The target is M-AAA protease-interacting protein 1, mitochondrial, from Ditrysia.

Target sequence: MTKIDFSVLRSVWDPSFTEKDFKFGTKQAISRVTQVISDGKYEQLNGLLTKPARLSLLRELERNWNNRHRALLALKHEDIQISSPRKVYFIRIADKKFCDVDMSFLALKWVPINAVDSLIFTEILARFHREYTPHCIPEWTIAYFKITRFEVLRR

Starting minibinder: MSELEKKKEKIKKAIEKQLKELQKFMDNGPDPKKNEKKYEKLIKKFIKLIRKVIAIESLIRKKAQ

In silico complex, binder last:
Amino acid sequence: MTKIDFSVLRSVWDPSFTEKDFKFGTKQAISRVTQVISDGKYEQLNGLLTKPARLSLLRELERNWNNRHRALLALKHEDIQISSPRKVYFIRIADKKFCDVDMSFLALKWVPINAVDSLIFTEILARFHREYTPHCIPEWTIAYFKITRFEVLRR
Amino acid sequence: MSELEKKKEKIKKAIEKQLKELQKFMDNGPDPKKNEKKYEKLIKKFIKLIRKVIAIESLIRKKAQ
Repeated sequence: MTKIDFSVLRSVWDPSFTEKDFKFGTKQAISRVTQVISDGKYEQLNGLLTKPARLSLLRELERNWNNRHRALLALKHEDIQISSPRKVYFIRIADKKFCDVDMSFLALKWVPINAVDSLIFTEILARFHREYTPHCIPEWTIAYFKITRFEVLRR
Repeated sequence: MSELEKKKEKIKKAIEKQLKELQKFMDNGPDPKKNEKKYEKLIKKFIKLIRKVIAIESLIRKKAQ
């Protein structure tokens, strides 16, 4: 399903698009956002996420994530084991056109917690949004970001 | 000692296999509703394997003390 949609995107809207480069860029973005959260430097989310997505993320962090767990959210590119496109949307509103891509990420990282090696398993769902209206800056922005699974596995 | 490390290695190989199965499932993209059920099964199996290797690591560490 998504491979056909990416072929359409490349053929009709964006000849420079490749799934490989897109997936690499989304991993870098996820790594960056999680690092920003871990560092507590939330102003650096500006420009990475749309305003609605940034506000939603900050609200989730305030309600459900203590500082200890936030510190554990950081992911390096190599921690992300799976990156998978889930759905592609082609959106036309008046004279504007957009492409949205829902991505699912599964990550594993080993961290010492109280001198005991622990494995952190993280699942993130994110929607990447780009305006393809002519003369717009070619930039993907995160329009939805949710940590759907966070498991600290130790015994 | 050697038995625990052999068991750990077998489970690590099972984890690698499970990760490949997860990637294959996600890349092939069957019916979205069926994807959710099967996806959760694959995730639960993956987590179970990880818990096993962590338990073995803990036993190996205790015996090294």

Every structure and binding outcome described here was computed, not measured.

The first mutant combined Leu22Phe, Met26Asn and Ile50Val in the binder, and it ranked far worse than the starting design. Met26 had rested against the target's Ile82, Ser84 and Leu106, and Ile50 against its Leu119 and Leu153, while Leu22 only grazed the surface. The mutant could not be placed reliably on the target. Shortening two hydrophobic side chains may have cost packing, though the bulkier Phe22 could also have interfered.

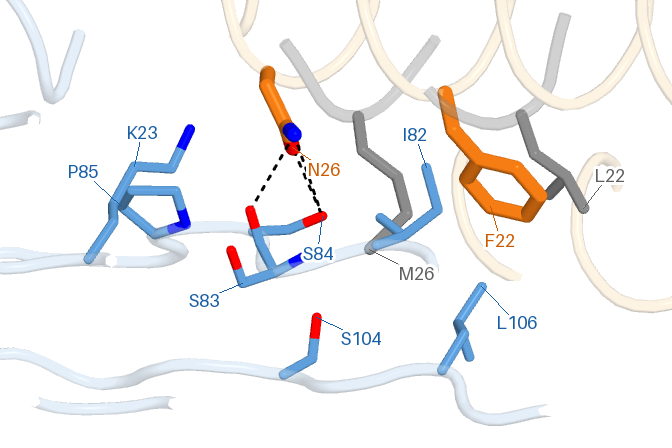
Met26Asn and Leu22Phe near the target's Ile82, Ser84 and Leu106, with old side chains in gray, new ones in orange and target residues in blue. These views use one predicted model apiece and draw its polar contacts as dashes; a bond that most other predictions lack is treated as absent in the text.

Leu19Ile, in the binder's first helix, left predicted binding essentially unchanged. Leucine had touched the target's Gln81 and Ile82; isoleucine kept only Ile82, while binder residues 22, 23 and 27 gained contacts along the same strand. A similarly sized hydrophobic residue apparently served equally well.

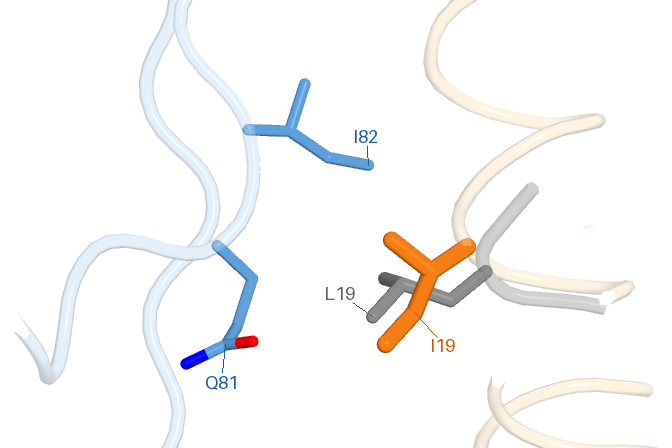
Leu19Ile beside the target's Gln81 and Ile82.

With Ser58Lys and Arg61Trp, near the end of the second helix, the binder ranked about the same. Lys58 reached the target's Arg155, which also formed a salt bridge with the binder's Glu57. Trp61 found no lasting partner, where arginine had brushed the target's Asp117. Extra contacts at this edge brought no net benefit.

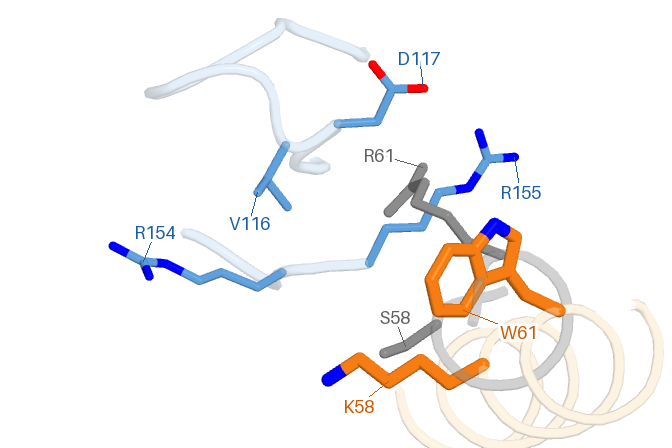
Ser58Lys and Arg61Trp near the target's Asp117 and Arg155.

Computed binding went down sharply with Leu19Tyr, Tyr39Trp and Glu40Trp, and no dependable pose emerged. In the starting design, Tyr39 hydrogen-bonded to the target's Glu123, and Glu40 formed a salt bridge with its Arg149. Tryptophan has neither the hydroxyl nor the negative charge, so those pairings were plausible casualties, although Tyr19 may also have crowded the target's Ile82.

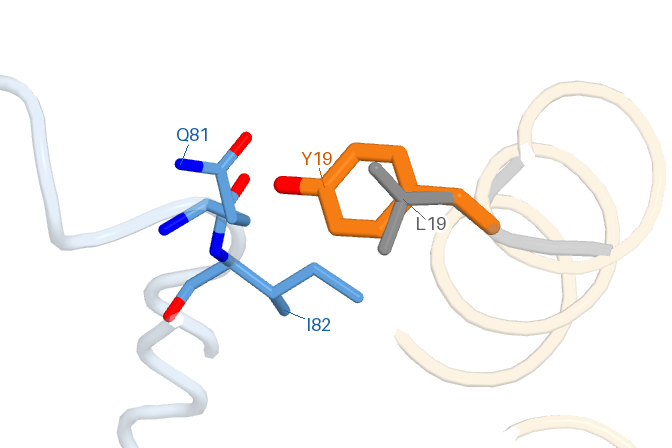
Leu19Tyr, laid onto the earlier pose, beside the target's Gln81 and Ile82.

Met26Ser, Tyr39Gln and Phe46Ile together made the modelled interaction much weaker, and the binder's placement became uncertain. Phe46 had lain against the target's Leu108 and Phe121, a nonpolar patch well suited to an aromatic ring. All three replacements were smaller than the originals and may have fallen short of their partners, but their effects could not be separated.

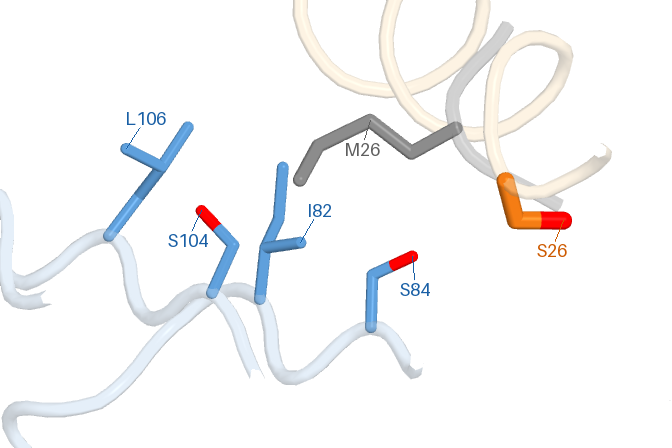
Met26Ser, laid onto the earlier pose, near the target's Ile82, Ser84 and Leu106.

The mutant carrying Tyr39Thr, Ile43Tyr and Ile47Trp ranked worse, again without a trustworthy pose. The binder's two isoleucines had both contacted the target's Phe121, with Ile43 also meeting Leu106 and Arg149, and Ile47 meeting Leu153. Large rings may not have fitted where the helix lay against these strands, and threonine was probably too short to reach the target's Glu123.

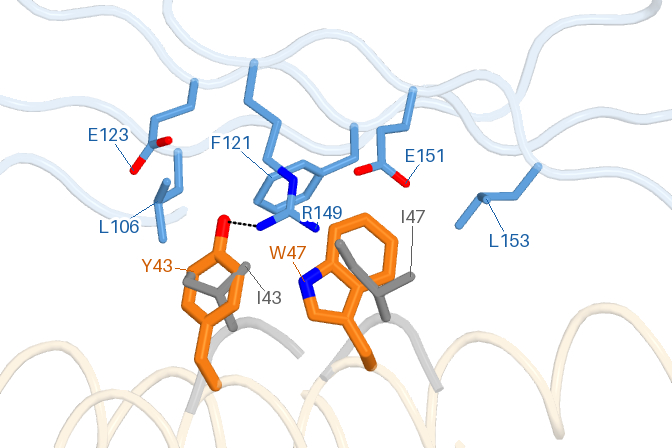
Ile47Trp and Ile43Tyr near the target's Leu106, Phe121, Arg149 and Leu153.

Asp27Ser with Glu40Thr greatly reduced predicted binding and left the pose unresolved. Asp27 had only skimmed the target's Ser84, whereas Glu40 had paired with its Arg149. Losing that salt bridge was the more obvious explanation, though neither mutation was tested alone.

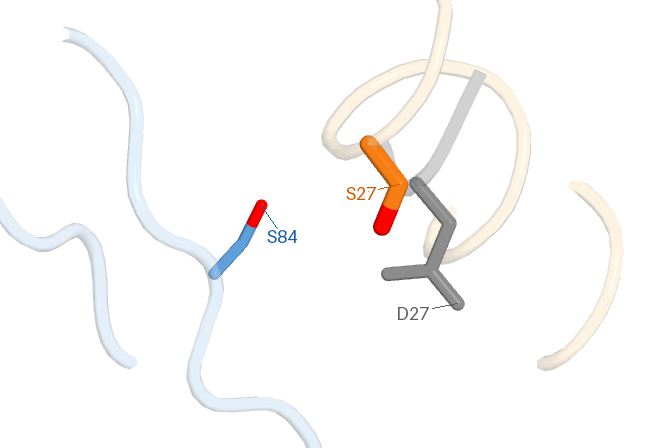
Asp27Ser beside the target's Ser84.

Computed binding also went down for Phe46Asn and Ala55Phe, which yielded no reliable complex. Ala55 had made no sustained contact with the target, so suspicion fell mainly on position 46. A small polar amide would be a poor substitute for a ring covering the target's Leu108 and Phe121.

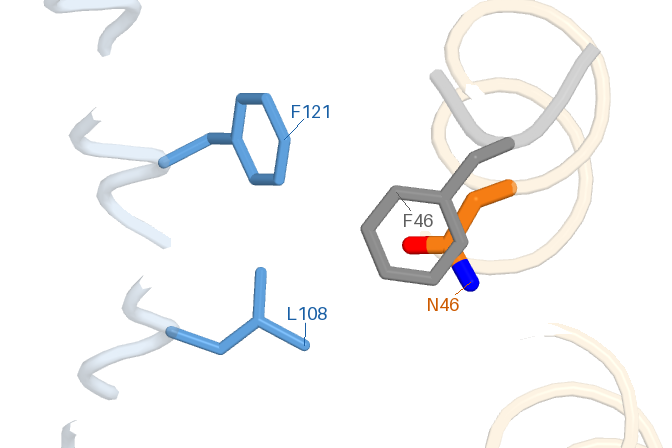
Phe46Asn beside the target's Leu108 and Phe121.

A mutant with Gln23Arg, Ser58Asp and Arg61Tyr ranked far worse, and its position on the target was uncertain. Of the original residues, only Gln23 had made a firm contact, with the target's Ile82. These sparse contacts did not explain so large a drop. The starting design remained the best design so far.

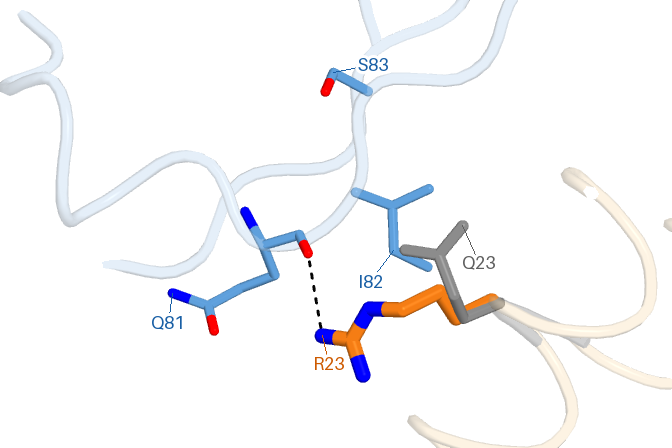
Gln23Arg near the target's Gln81, Ile82 and Ser83.

Val53Leu, Glu57Val and Ser58Ala made the modelled interaction much stronger. None of the original three had held a contact with the target. Now the longer Leu53 settled against the target's Trp110, Val57 lightly touched the same ring, and Ala58 grazed its Arg155. The binder's Ile50 also picked up the target's Leu108 as Phe46 lost it, and Gln23 and Arg51 gained hydrogen bonds to the target's backbone.

A tryptophan ring offers a broad surface to aliphatic side chains, so covering it was a likely source of the gain, although no single mutation could be credited. All three were carried forward in the new best design so far.

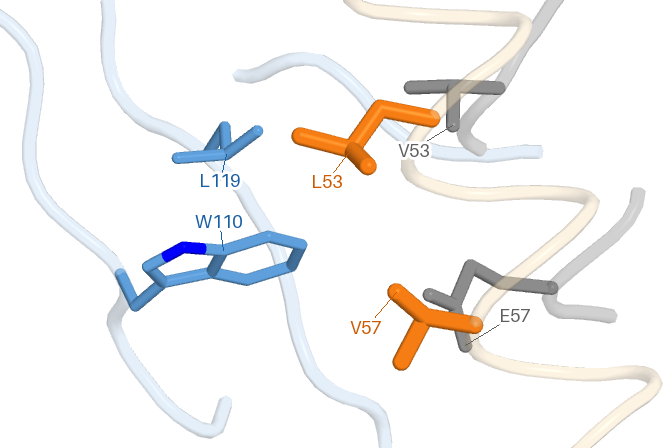
Val53Leu and Glu57Val beside the target's Trp110 and Leu119.

On that background, Ile50Tyr, Arg51Pro and Arg61Lys reduced predicted binding greatly. Tyr50 kept the target's Leu108 and Leu119 but lost Leu153. Pro51 gave up arginine's hydrogen bond to the backbone of the target's Arg154, and the binder's Ile54 came away from Leu153 and Arg154. Lys61 preserved a salt bridge with the target's Asp117. Proline lacks the backbone NH that a helix needs, so distortion at 51, extra bulk at 50, or both may have loosened this region.

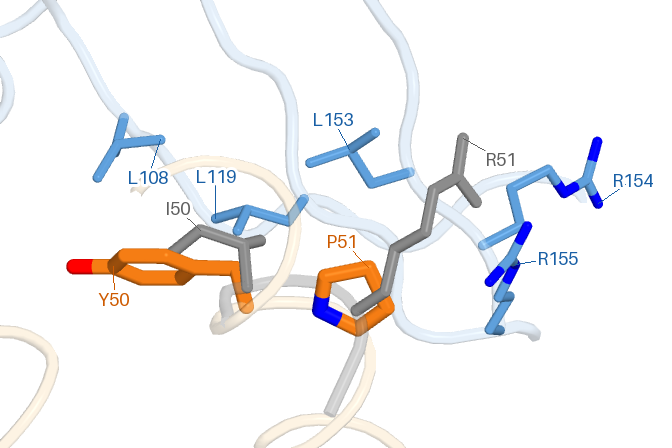
Ile50Tyr and Arg51Pro near the target's Leu108, Leu119, Leu153 and Arg154.

Met26Leu with Ile54Val ranked better. Leu26 left the target's Ile82 and Leu106 to lie against Ser84 and Arg86, with a backbone hydrogen bond to Arg86. The smaller Val54 kept the target's Trp110, Leu119, Arg154 and Arg155 but not Leu153. Elsewhere, the binder's Leu22 met the target's Leu106, Phe46 regained Leu108, and Arg51 lost its hydrogen bond. These modest changes of shape may have let both helices seat more comfortably, and the pair joined the best design so far.

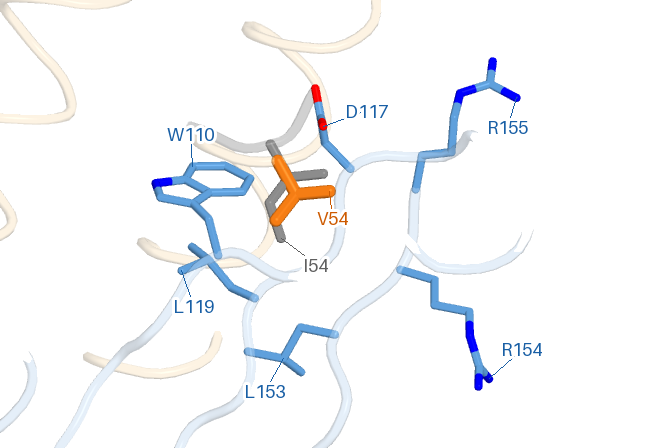
Ile54Val among the target's Trp110, Leu119, Leu153, Arg154 and Arg155.

The modelled interaction became much weaker with Leu26Val and Ile43Thr, and the binder shifted on the target. Val26 kept the target's Ser84 but lost Arg86, while Thr43 traded Phe121 and Arg149 for Leu106. The binder's Tyr39 no longer hydrogen-bonded to the target's Glu123, and a new salt bridge from Asp27 to the target's Lys23 did not compensate. Shorter side chains at one or both sites probably failed to hold the earlier arrangement.

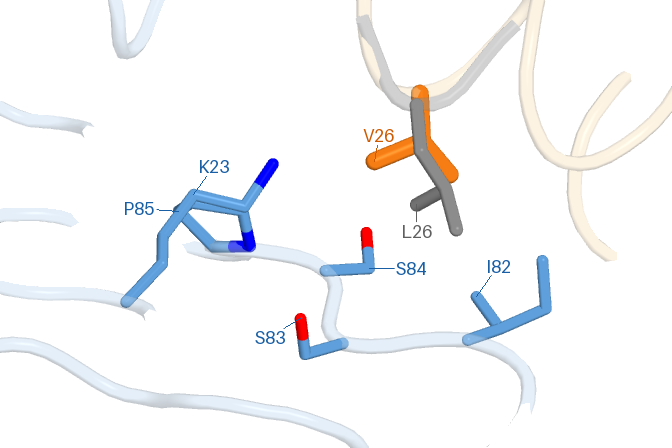
Leu26Val near the target's Ile82 and Ser84, with the old binder laid onto the new pose.

Ile50Leu alone improved predicted binding. Leucine retained the target's Leu108, Leu119 and Leu153 and added Phe121. The two residues are the same size, but leucine branches farther from the backbone, which probably let it fill this hydrophobic patch more fully; it also favors helices. As a single mutation it could take the credit, and this mutant became the best design so far.

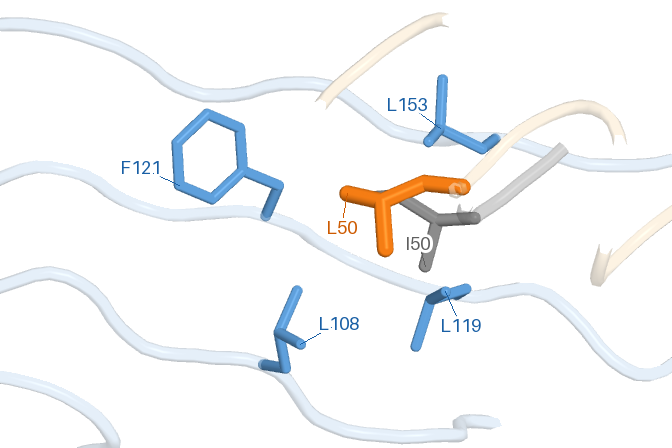
Ile50Leu among the target's Leu108, Leu119, Phe121 and Leu153.

Computed binding held about steady with Gln23Glu and Val57Lys. Glu23 still lay against the target's Ile82, and Lys57 against its Trp110. The binder's Arg61 gained a hydrogen bond to the backbone of the target's Ala115, while Val54 lost Arg155. Lysine's hydrocarbon stem could presumably cover the ring much as valine had.

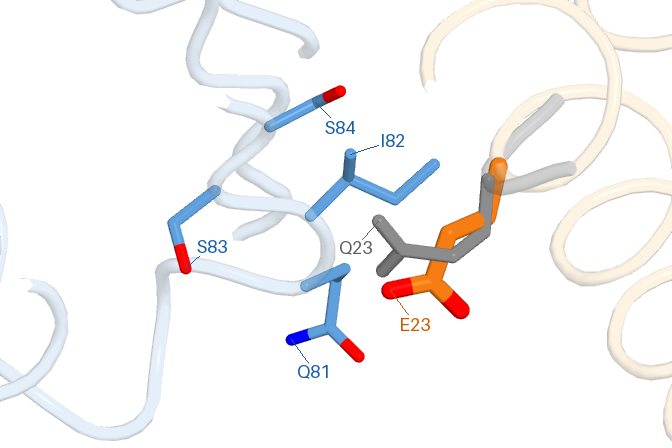
Gln23Glu near the target's Gln81, Ile82, Ser83 and Ser84.

Gln23Glu, this time with Asp31Pro and Leu59Asp, again ranked about the same. Glu23 kept the target's Ile82, Pro31 in the binder's loop brushed its Arg86, and Asp59 found no partner. The binder's Leu26 exchanged packing with the target's Ser84 for Leu106, and Gly29 made a backbone hydrogen bond to Arg86. This edge seemed able to rearrange at little cost.

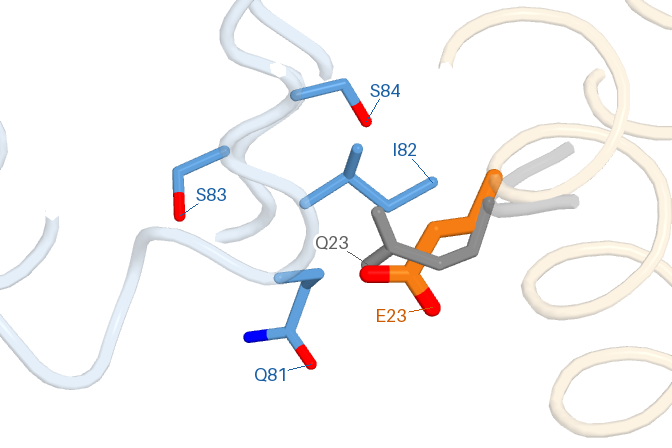
Gln23Glu beside the target's strand from Gln81 to Ser84.

Predicted binding was effectively unchanged by Leu22Ile. The side chain switched from the target's Leu106 to its Ile82, apparently trading one hydrophobic contact for another of similar value.

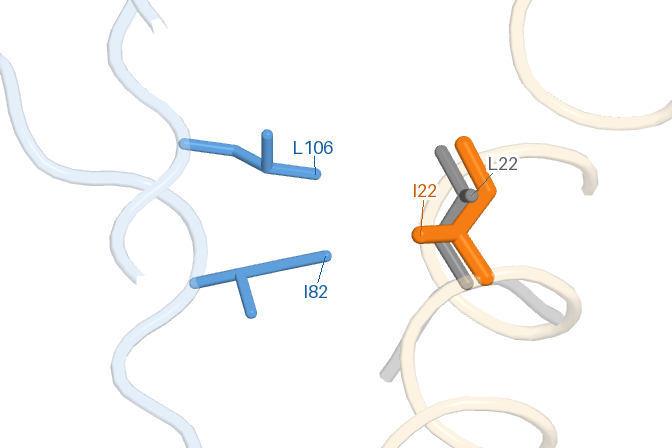
Leu22Ile near the target's Ile82 and Leu106.

Leu59Asp on its own made the modelled interaction neither stronger nor weaker. Leucine had not engaged the target; aspartate formed a salt bridge with its Arg155, but the binder's Val54 lost contact with that arginine. The changes may have cancelled, and salt bridges at an interface's edge often add little because water competes for both charges.

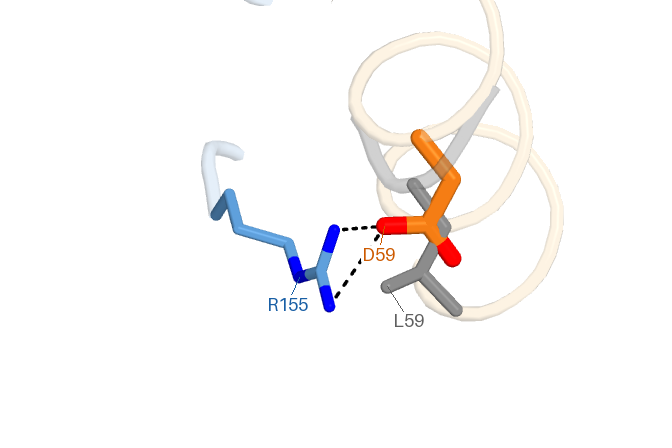
Leu59Asp beside the target's Arg155.

Glu3Pro, Leu19Ile and Ala55Asp together ranked level with the best design so far. Positions 3 and 55 stayed clear of the target, Ile19 kept leucine's contacts with its Gln81 and Ile82, and the binder's Arg51 regained the hydrogen bond to the backbone of the target's Arg154. As before, isoleucine was tolerated at 19 without evident advantage.

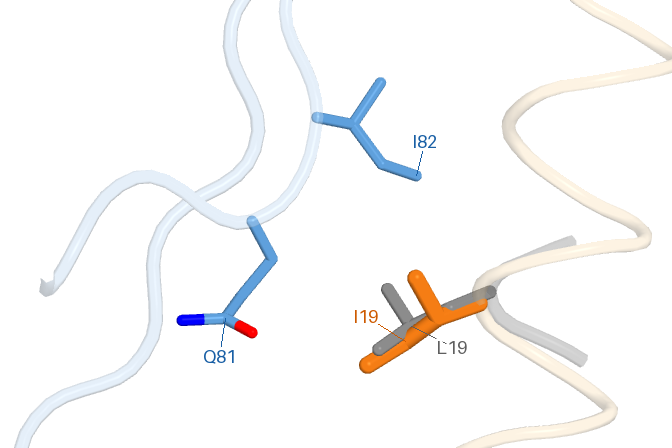
Leu19Ile against the target's Gln81 and Ile82.

The best design overall was the Ile50Leu mutant, which also carried Met26Leu, Val53Leu, Ile54Val, Glu57Val and Ser58Ala. It ranked far better than the starting design, and its interface was predicted with confidence.

Final sequence: MSELEKKKEKIKKAIEKQLKELQKFLDNGPDPKKNEKKYEKLIKKFIKLLRKLVAIVALIRKKAQ

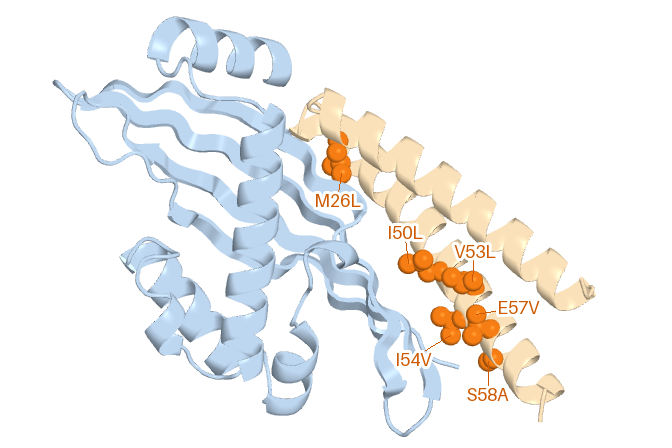
The whole final complex, with the target pale blue, the binder pale orange and side chains that differ from the start as orange spheres.

The predictions favored a binder that laid a hydrophobic helix face across the target's Leu108, Trp110, Leu119, Phe121 and Leu153. Binder positions 43, 46, 47, 50, 53 and 54 carried this core, with isoleucine at 43 and 47, phenylalanine at 46, leucine at 50 and 53, and valine at 54. Leucine at 50 had the most direct support. Position 57 helped cover Trp110 with either valine or lysine, beside a small alanine at 58.

Along the target's Gln81 to Arg86, the predictions favored leucine at binder position 26 and accepted leucine or isoleucine at 19 and 22, and glutamine or glutamate at 23. The binder's Tyr39 and Glu40, paired with the target's Glu123 and Arg149, appeared worth keeping, whereas extra salt bridges to its Arg155 brought no predicted gain.

The changes to avoid were large rings at binder positions 43, 47 and 50, shorter or polar residues at 26, 43 and 46, and proline at 51 within the helix. Each was tested only alongside other mutations, so these warnings remained inferences from the groups that ranked worse.